Improving a minibinder against a Bacteroidota metal-dependent regulator

The target is a metal-dependent transcriptional regulator from Bacteroidota, or possibly one domain of it. Its binding site is a largely helical surface where aromatic and aliphatic side chains lie among charged and polar ones.

Target sequence: MVIRKHRLTEMFLVKKMGFGWEEVHEIAEQIEHIHSPKFFERMDEMMGHPTVDPHGSPIPDKMGRIQEVSYFTLSKCKTGQIVNLAALTNSSMEFLEFLNSRDLRLGIELQVISIEPYDQSMVVSFEGHPSETLSEKVCDRLLVRLVG

The starting binder has 76 residues and meets the site with two helices.

Starting sequence: MSRRERRRRLRRRFKRVLKKILELKKERLRRQRRRRRNGGEGGDEEDEEEDEEIDERLRYYQQELQDLFEAALDEF

In silico complex, binder last:
């Protein structure tokens, strides 16, 4: 199961080896291709059977089951909603570097302050950033869960 | 050598080996593109030898990356 191998490897690289989430995709591709399957079960056990990777994507278990989660894009939120940043629609290095530059990370709580009708950009508030403007393109890439 | 120092050395070697693999893959792609522009469907013996040399180096560094990953699993 290639997806499980890839995502377990990414999780190990970030959590145990201290790589940034923007750099692990290429490393995991090389490792998932060239090593023994027994490594992945050691990683799974060592990390306590993680259910999501560093980018919020589900890690299938040995039976191929995934934890079902309901996400929607930040771009579909309304003014005043409070959401948790849970996953990304893509995890390119460039996008992750952009998120790093704005101190956006998985697990943060965002409040939608306003939405610009002309271009659908959004102003959000989160820890340390009382007013951060995000383009519609960025908001389409951030997957969130409603908090309240 | 401390555990923290060993982990740092492993990370540095990972990045170095990965960089070499990526450079070799880019070189192979550049040669493939060059052959298409020159209208060649055929590889001659020189083309086959160049591809084999790159592939041998790729296999070497891919094995080294796997060995480093195995060492990292033992370290953690």
């Amino acid at each position: 199961m290639v997806i499980r191998k890839h995502r377990l490897t990414e999780m190990f690289l970030v959590k145990k080896m201290g790589f940034g989430w923007e750099e692990v995709h290429e490393i995991a591709e090389q490792i998932e291709h060239i090593h023994s399957p027994k490594f992945f079960e050691r990683m799974d056990e060592m990390m306590g059977h993680p259910t999501v990777d560093p980018h919020g994507s589900p890690i299938p278990d040995k039976m191929g089951r995934i934890q079902e989660v309901s996400y929607f894009t930040l771009s579909k939120c309304k003014t005043g909603q409070i959401v948790n940043l849970a996953a990304l629609t893509n995890s390119s290095m460039e996008f992750l570097e952009f998120l790093n530059s704005r101190d956006l990370r998985l697990g943060i709580e965002l409040q939608v302050i306003s939405i610009e009708p002309y271009d659908q950009s959004m102003v959000v508030s989160f820890e340390g950033h009382p007013s951060e403007t995000l383009s519609e393109k960025v908001c389409d890439r951030l997957l969130v869960r409603l908090v309240g | 050598m401390s555990r923290r120092e060993r982990r740092r050395r492993l990370r540095r070697r990972f990045k170095r080996v990965l960089k070499k693999i990526l450079e070799l893959k880019k070189e192979r792609l550049r040669r493939q593109r060059r052959r298409r522009r020159n209208g060649g469907e055929g590889g001659d013996e020189e083309d086959e030898e160049e591809d084999e040399e790159i592939d041998e180096r790729l296999r070497y560094y891919q094995q080294e990356l796997q060995d480093l990953f195995e060492a990292a699993l033992d370290e953690f």

All structures and binding effects here are computed by a model, and none is measured. Each mutant is made from, and compared with, the parent sequence, meaning the best design so far. Swaps always refer to binder residues.

The first mutant, I21→A/Q62→R/F69→L, is expected to bind about as well as the parent sequence and is set aside. In the binder's second helix, R62 adds a hydrogen bond to target Q30, while L69 keeps most of the phenylalanine's neighbors but loses target M43. Gains and losses may cancel.

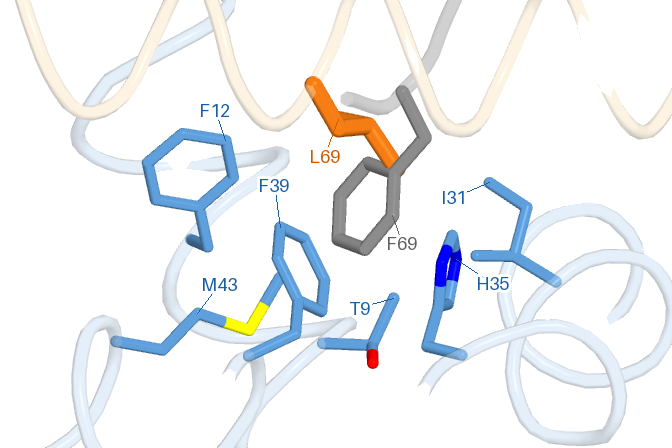
The F69→L swap beside target F12, I31, F39 and M43, with the old side chain gray, the new one orange and target residues blue. In every panel, a dashed line is a polar contact in that particular model; some don't hold up in repeat predictions, and the text doesn't count them.

K26→R is expected to make no real difference and is not kept. Neither side chain at this first-helix position holds a lasting contact with the target.

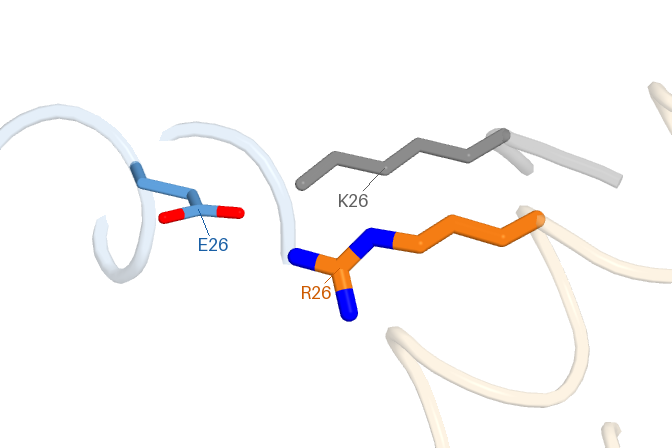
The binder's K26→R swap, shown with target E26.

E70→M/L73→T/F76→W is expected neither to help nor to hurt, so the parent sequence stands. Binder M70 rests against target F39 as the glutamate did, and the shorter T73 loses target M46. At the binder's tail, W76 gives up target M17 and M46 but hydrogen-bonds to the backbone of target K16, perhaps compensating.

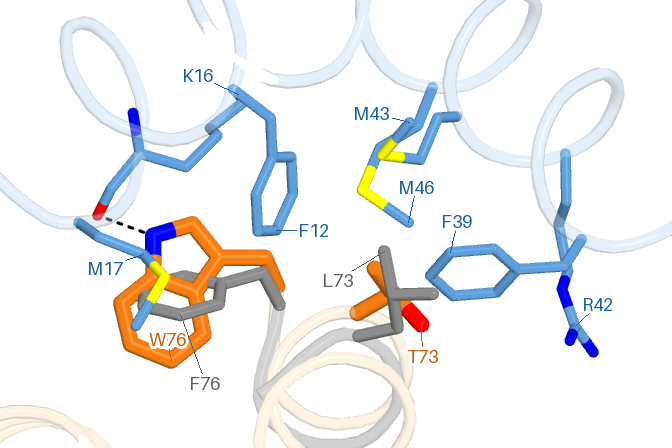
L73→T and F76→W among target F12, K16, M17, F39, M43 and M46.

K25→Q/Q62→Y/L65→N is expected to be a weaker binder. The model cannot place it reliably, so its contacts are unknown. The swaps replace a lysine that hydrogen-bonded to target Q30 and a glutamine against target I34, and they put a polar amide where leucine covered target I31. Any of these could contribute.

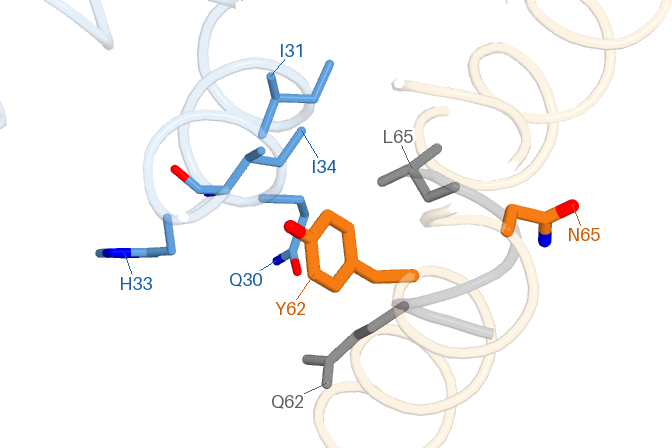
Q62→Y and L65→N with target Q30, I31, H33 and I34.

F14→M is expected to be a much stronger binder and becomes the parent sequence. On the first helix, the phenylalanine touched target M17, F19 and I31, whereas the methionine keeps only F19. Elsewhere, binder F69 gains target T9 and L13, and binder L18 gains target E26. A flexible chain in place of a rigid ring may let both helices settle more closely, despite making fewer contacts itself.

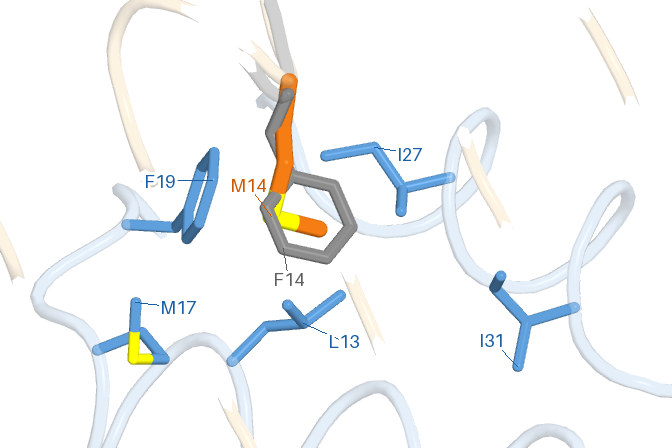
F14→M with target L13, M17, F19, I27 and I31.

M14→N/F69→S/A72→L is expected to hurt badly, and no dependable model of the complex emerges. Small polar side chains replace binder M14, which lay against target F19, and binder F69, which covered target F12, L13, I31 and M43. Leucine also adds bulk where alanine sat by target F12 and M17. Lost hydrophobic burial and crowding are both plausible causes.

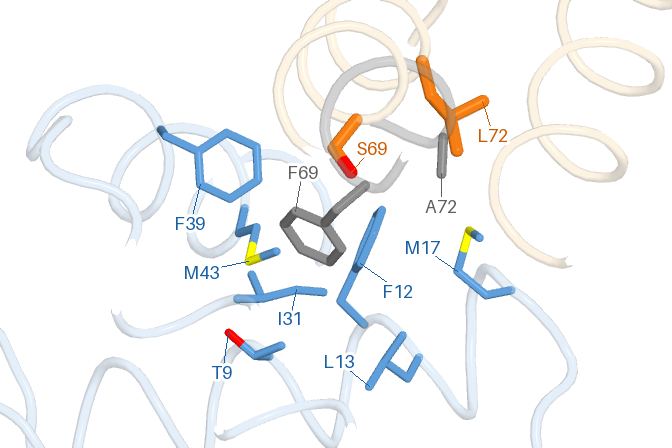
F69→S and A72→L among target F12, L13, M17, I31, F39 and M43.

R11→M alone is expected to be a far weaker binder. This first-helix arginine hydrogen-bonded to the backbone of target M17 and lay against target F19. Methionine only grazes target M17, and binder R7 loses that residue too. Arginine seems to suit this spot because it pairs a long chain for packing with a tip that donates hydrogen bonds.

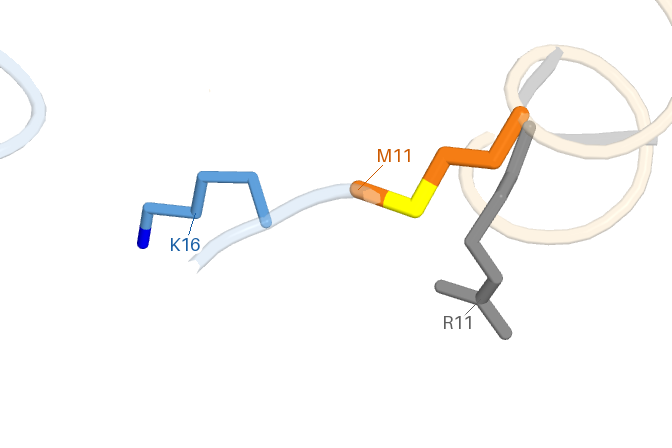
R11→M near target K16, with the old binder overlaid on the new pose.

With R11→P/L65→F/F76→L, binding is expected to be much weaker, and the binder's placement is uncertain. Proline removes the arginine's hydrogen bond and tends to disrupt helices. The other swaps add bulk beside target Q30 and I31 and remove a ring from target F12, K16 and M46, so the blame cannot be apportioned.

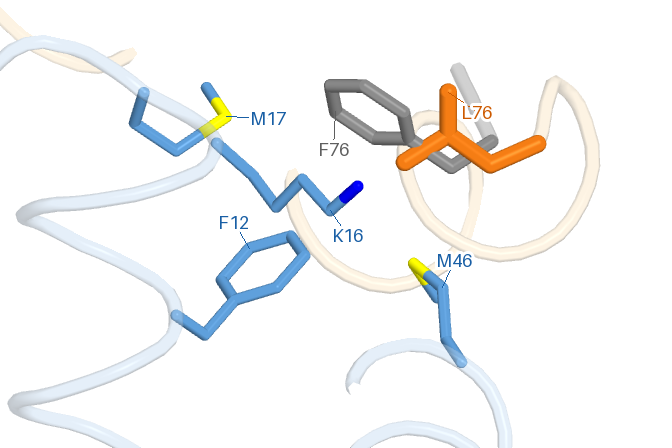
F76→L with target F12, K16, M17 and M46.

R7→H/R11→F/E70→K is expected to hurt. Binder H7 loses target M17, while K70 adds target I34. Binder F11 spreads over target M17, G18 and F19 but cannot hydrogen-bond to the backbone, which suggests that packing alone is a poor substitute for the arginine.

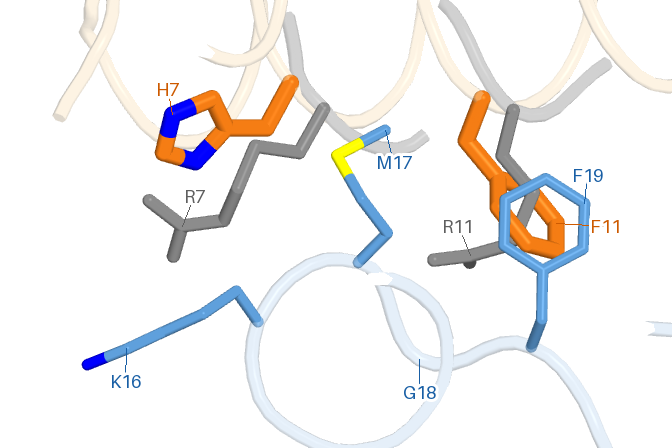
R11→F and R7→H beside target K16, M17, G18 and F19.

K15→R/L18→F/L22→F, all on the first helix, is expected to be a weaker binder. Binder R15 preserves the salt bridge to target E23, F18 adds target Q30, and F22 stays marginal. Binder R7 slips off target M17, but the contacts do not clearly explain the decline.

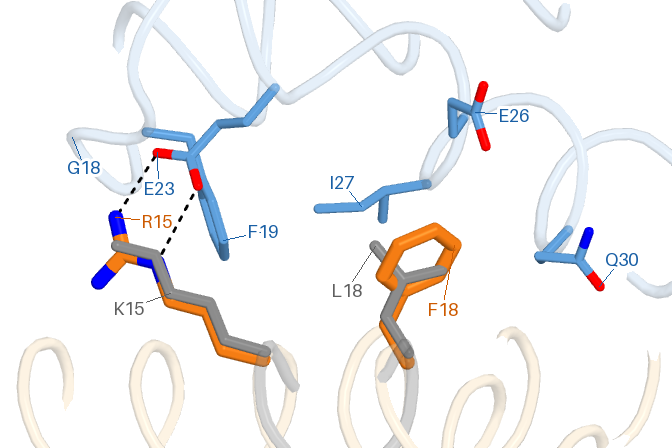
L18→F and K15→R with target F19, E23, E26, I27 and Q30.

R11→A/K25→M/F76→D is expected to hurt severely. Binder A11 still meets target F19 but lacks the backbone hydrogen bond, and position 25 remains peripheral. Binder D76 loses target F12 and K16, keeping only M46. Binder M14 also leaves target F19, so the hold appears to loosen in several places.

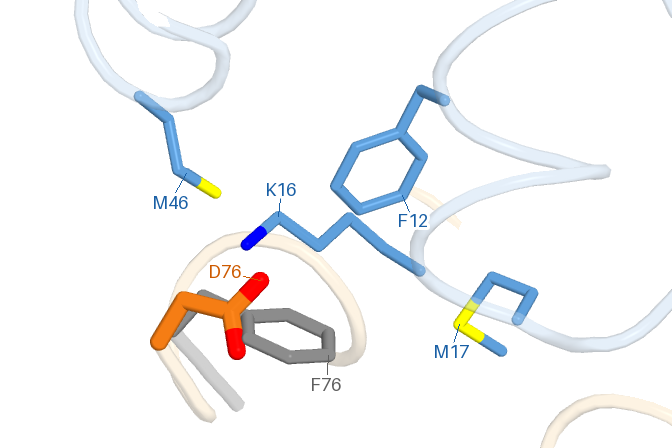
F76→D with target F12, K16, M17 and M46.

K15→R/F69→L/L73→M is expected to help, and all three swaps carry forward. Binder R15 keeps the salt bridge to target E23, and L69 trades target T9 and L13 for F39. Binder M73 retains target F12, F39 and M43 while extending to the side chains of R42 and M46. Methionine's reach may suit this broad hydrophobic patch, though no swap is tested alone.

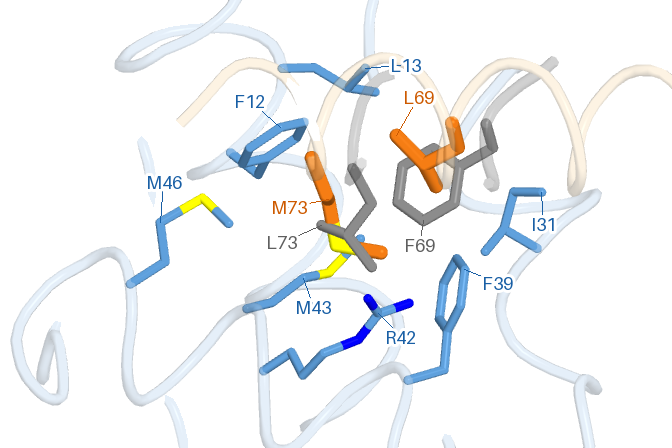
F69→L and L73→M among target F12, I31, F39, R42, M43 and M46.

L18→A/Q63→M/L69→H is expected to be a weaker binder. Binder A18 loses target E26, and position 63 stays clear of the interface. Binder H69 keeps the leucine's neighbors and hydrogen-bonds to target H35, but burying a polar ring among hydrophobic residues may cost more than that bond repays.

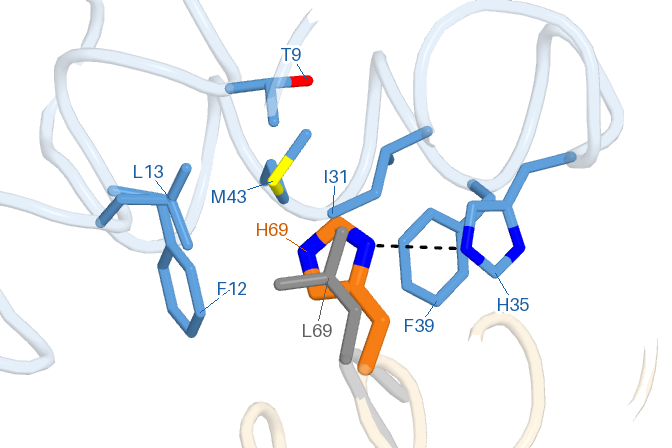
L69→H with target F12, I31, H35, F39 and M43.

R7→H/R15→E/F76→K is expected to hurt. Binder E15 replaces the salt bridge to target E23 with a probably repulsive pairing of negative charges. Binder K76 disengages, and R11 turns from target M17 toward G18 and E23. A new hydrogen bond from binder H7 to the backbone of target K16 apparently cannot offset these changes.

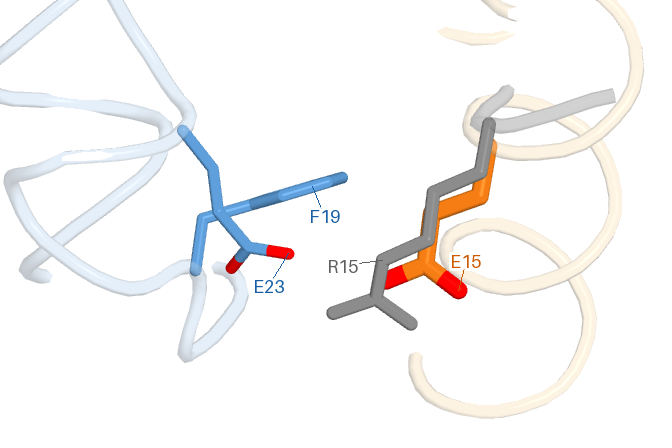
R15→E beside target F19 and E23.

A weaker binder is also expected from R11→L/L22→Y/E70→D. The binder shifts on the target, with L11 against target F12 and M17, and Y22 reaching target E23, E26, I27 and M93. Position 11 loses its backbone hydrogen bond, binder R15 loses its salt bridge, and D70 leaves target F39. The new packing seems not to repay those losses.

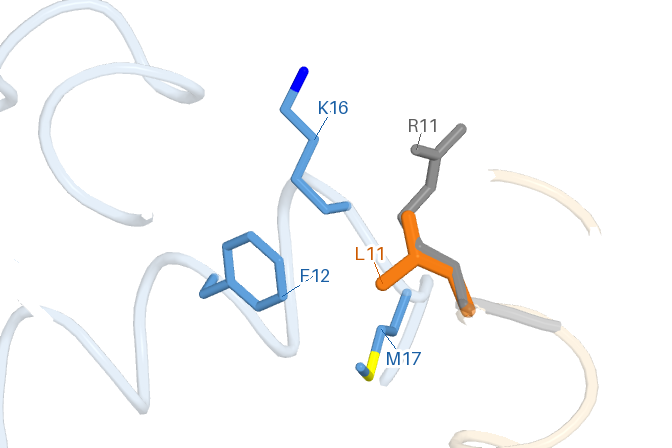
R11→L with target F12, K16 and M17, the old binder overlaid on the new pose.

R7→A/L18→F/F76→Y is expected to hurt. Binder A7 hardly reaches target M17, and Y76 loses target F12 while hydrogen-bonding to the backbone of target K16. Binder F18 again adds target Q30 in a mutant that fares worse, hinting that a ring fits poorly here, although it is never tested alone.

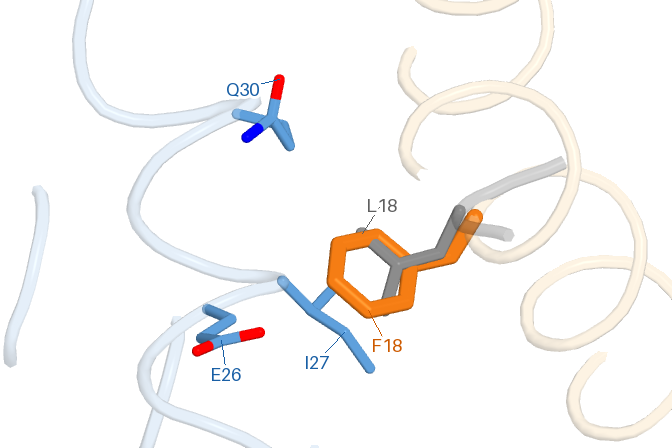
L18→F beside target E26, I27 and Q30.

E70→D alone is expected to be a weaker binder. The glutamate lay against target F39, but the shorter aspartate only skims target H35 and F39. With charge unchanged, reach is the likely issue, consistent with methionine keeping this contact earlier. Aspartate is also less favorable in a helix.

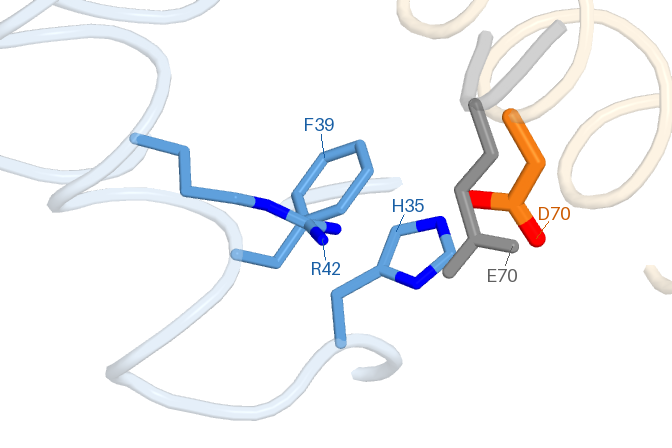
E70→D with target H35, F39 and R42.

I21→A/K26→R/Q66→M is expected to be a stronger binder and becomes the parent sequence. Binder A21 draws back from target Q30, and R26 has no lasting partner. On the second helix, M66 adds target I31 to the glutamine's I34 and F39, while binder M14 gains target L13 and M17. The other two swaps appeared in neutral mutants, so a better hydrophobic fit at 66 is the likeliest explanation, though it is not isolated.

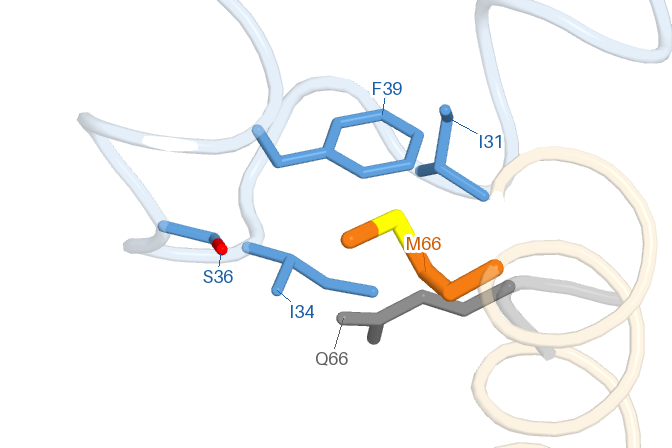
Q66→M among target I31, I34, S36 and F39.

K25→F/D44→T/E52→A is expected to hurt and is dropped. Binder F25 only brushes target Q30, and positions 44 and 52 lie outside the interface. Binder L18 loses target Q30 while binder R26 gains a salt bridge to target E26, leaving no clear explanation in the contacts.

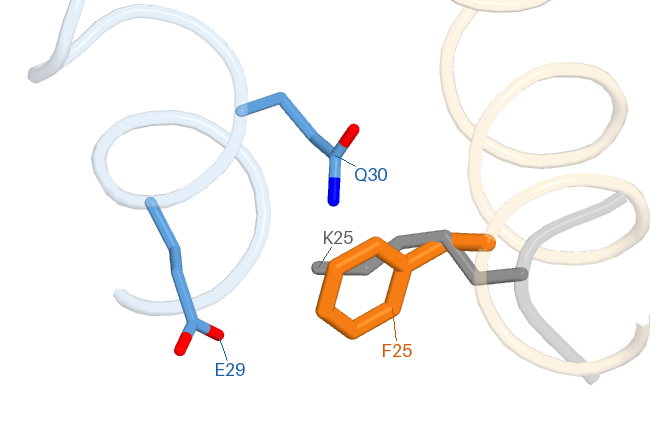
K25→F near target E29 and Q30.

The best design overall carries F14→M/K15→R/I21→A/K26→R/Q66→M/F69→L/L73→M. It is expected to be a much stronger binder than the start, and the model is confident in its interface.

Final sequence: MSRRERRRRLRRRMRRVLKKALELKRERLRRQRRRRRNGGEGGDEEDEEEDEEIDERLRYYQQELMDLLEAAMDEF

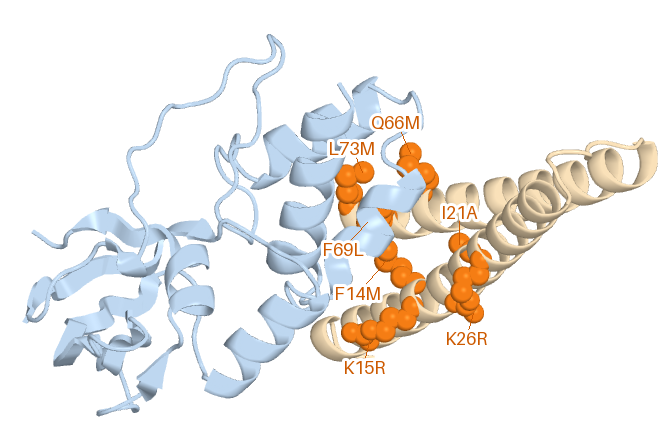
The final complex, with the target pale blue, the binder pale orange and side chains that differ from the start as orange spheres.

On the binder's first helix, the predictions favor arginine at 11 to hydrogen-bond to the backbone of target M17, flexible methionine at 14 against target L13, M17 and F19, and a positive charge at 15 facing target E23. Leucine at 18 suits target E26, I27 and Q30. On the second helix, they favor hydrophobic side chains at 65, 66, 69 and 73 to cover target F12, I31, I34, F39, M43 and M46, with leucine at 65 and 69 and methionine at 66 and 73 in the best design. Position 70 does better with glutamate than aspartate, and binder D74 retains a salt bridge to target R42.

The predictions argue most firmly against replacing binder R11, restoring phenylalanine at 14 or shortening E70 to aspartate. More tentatively, since the evidence comes from combined swaps, they disfavor negative charge at 15, a ring at 18, polar residues at 14, 65 or 69, and charged residues at 76.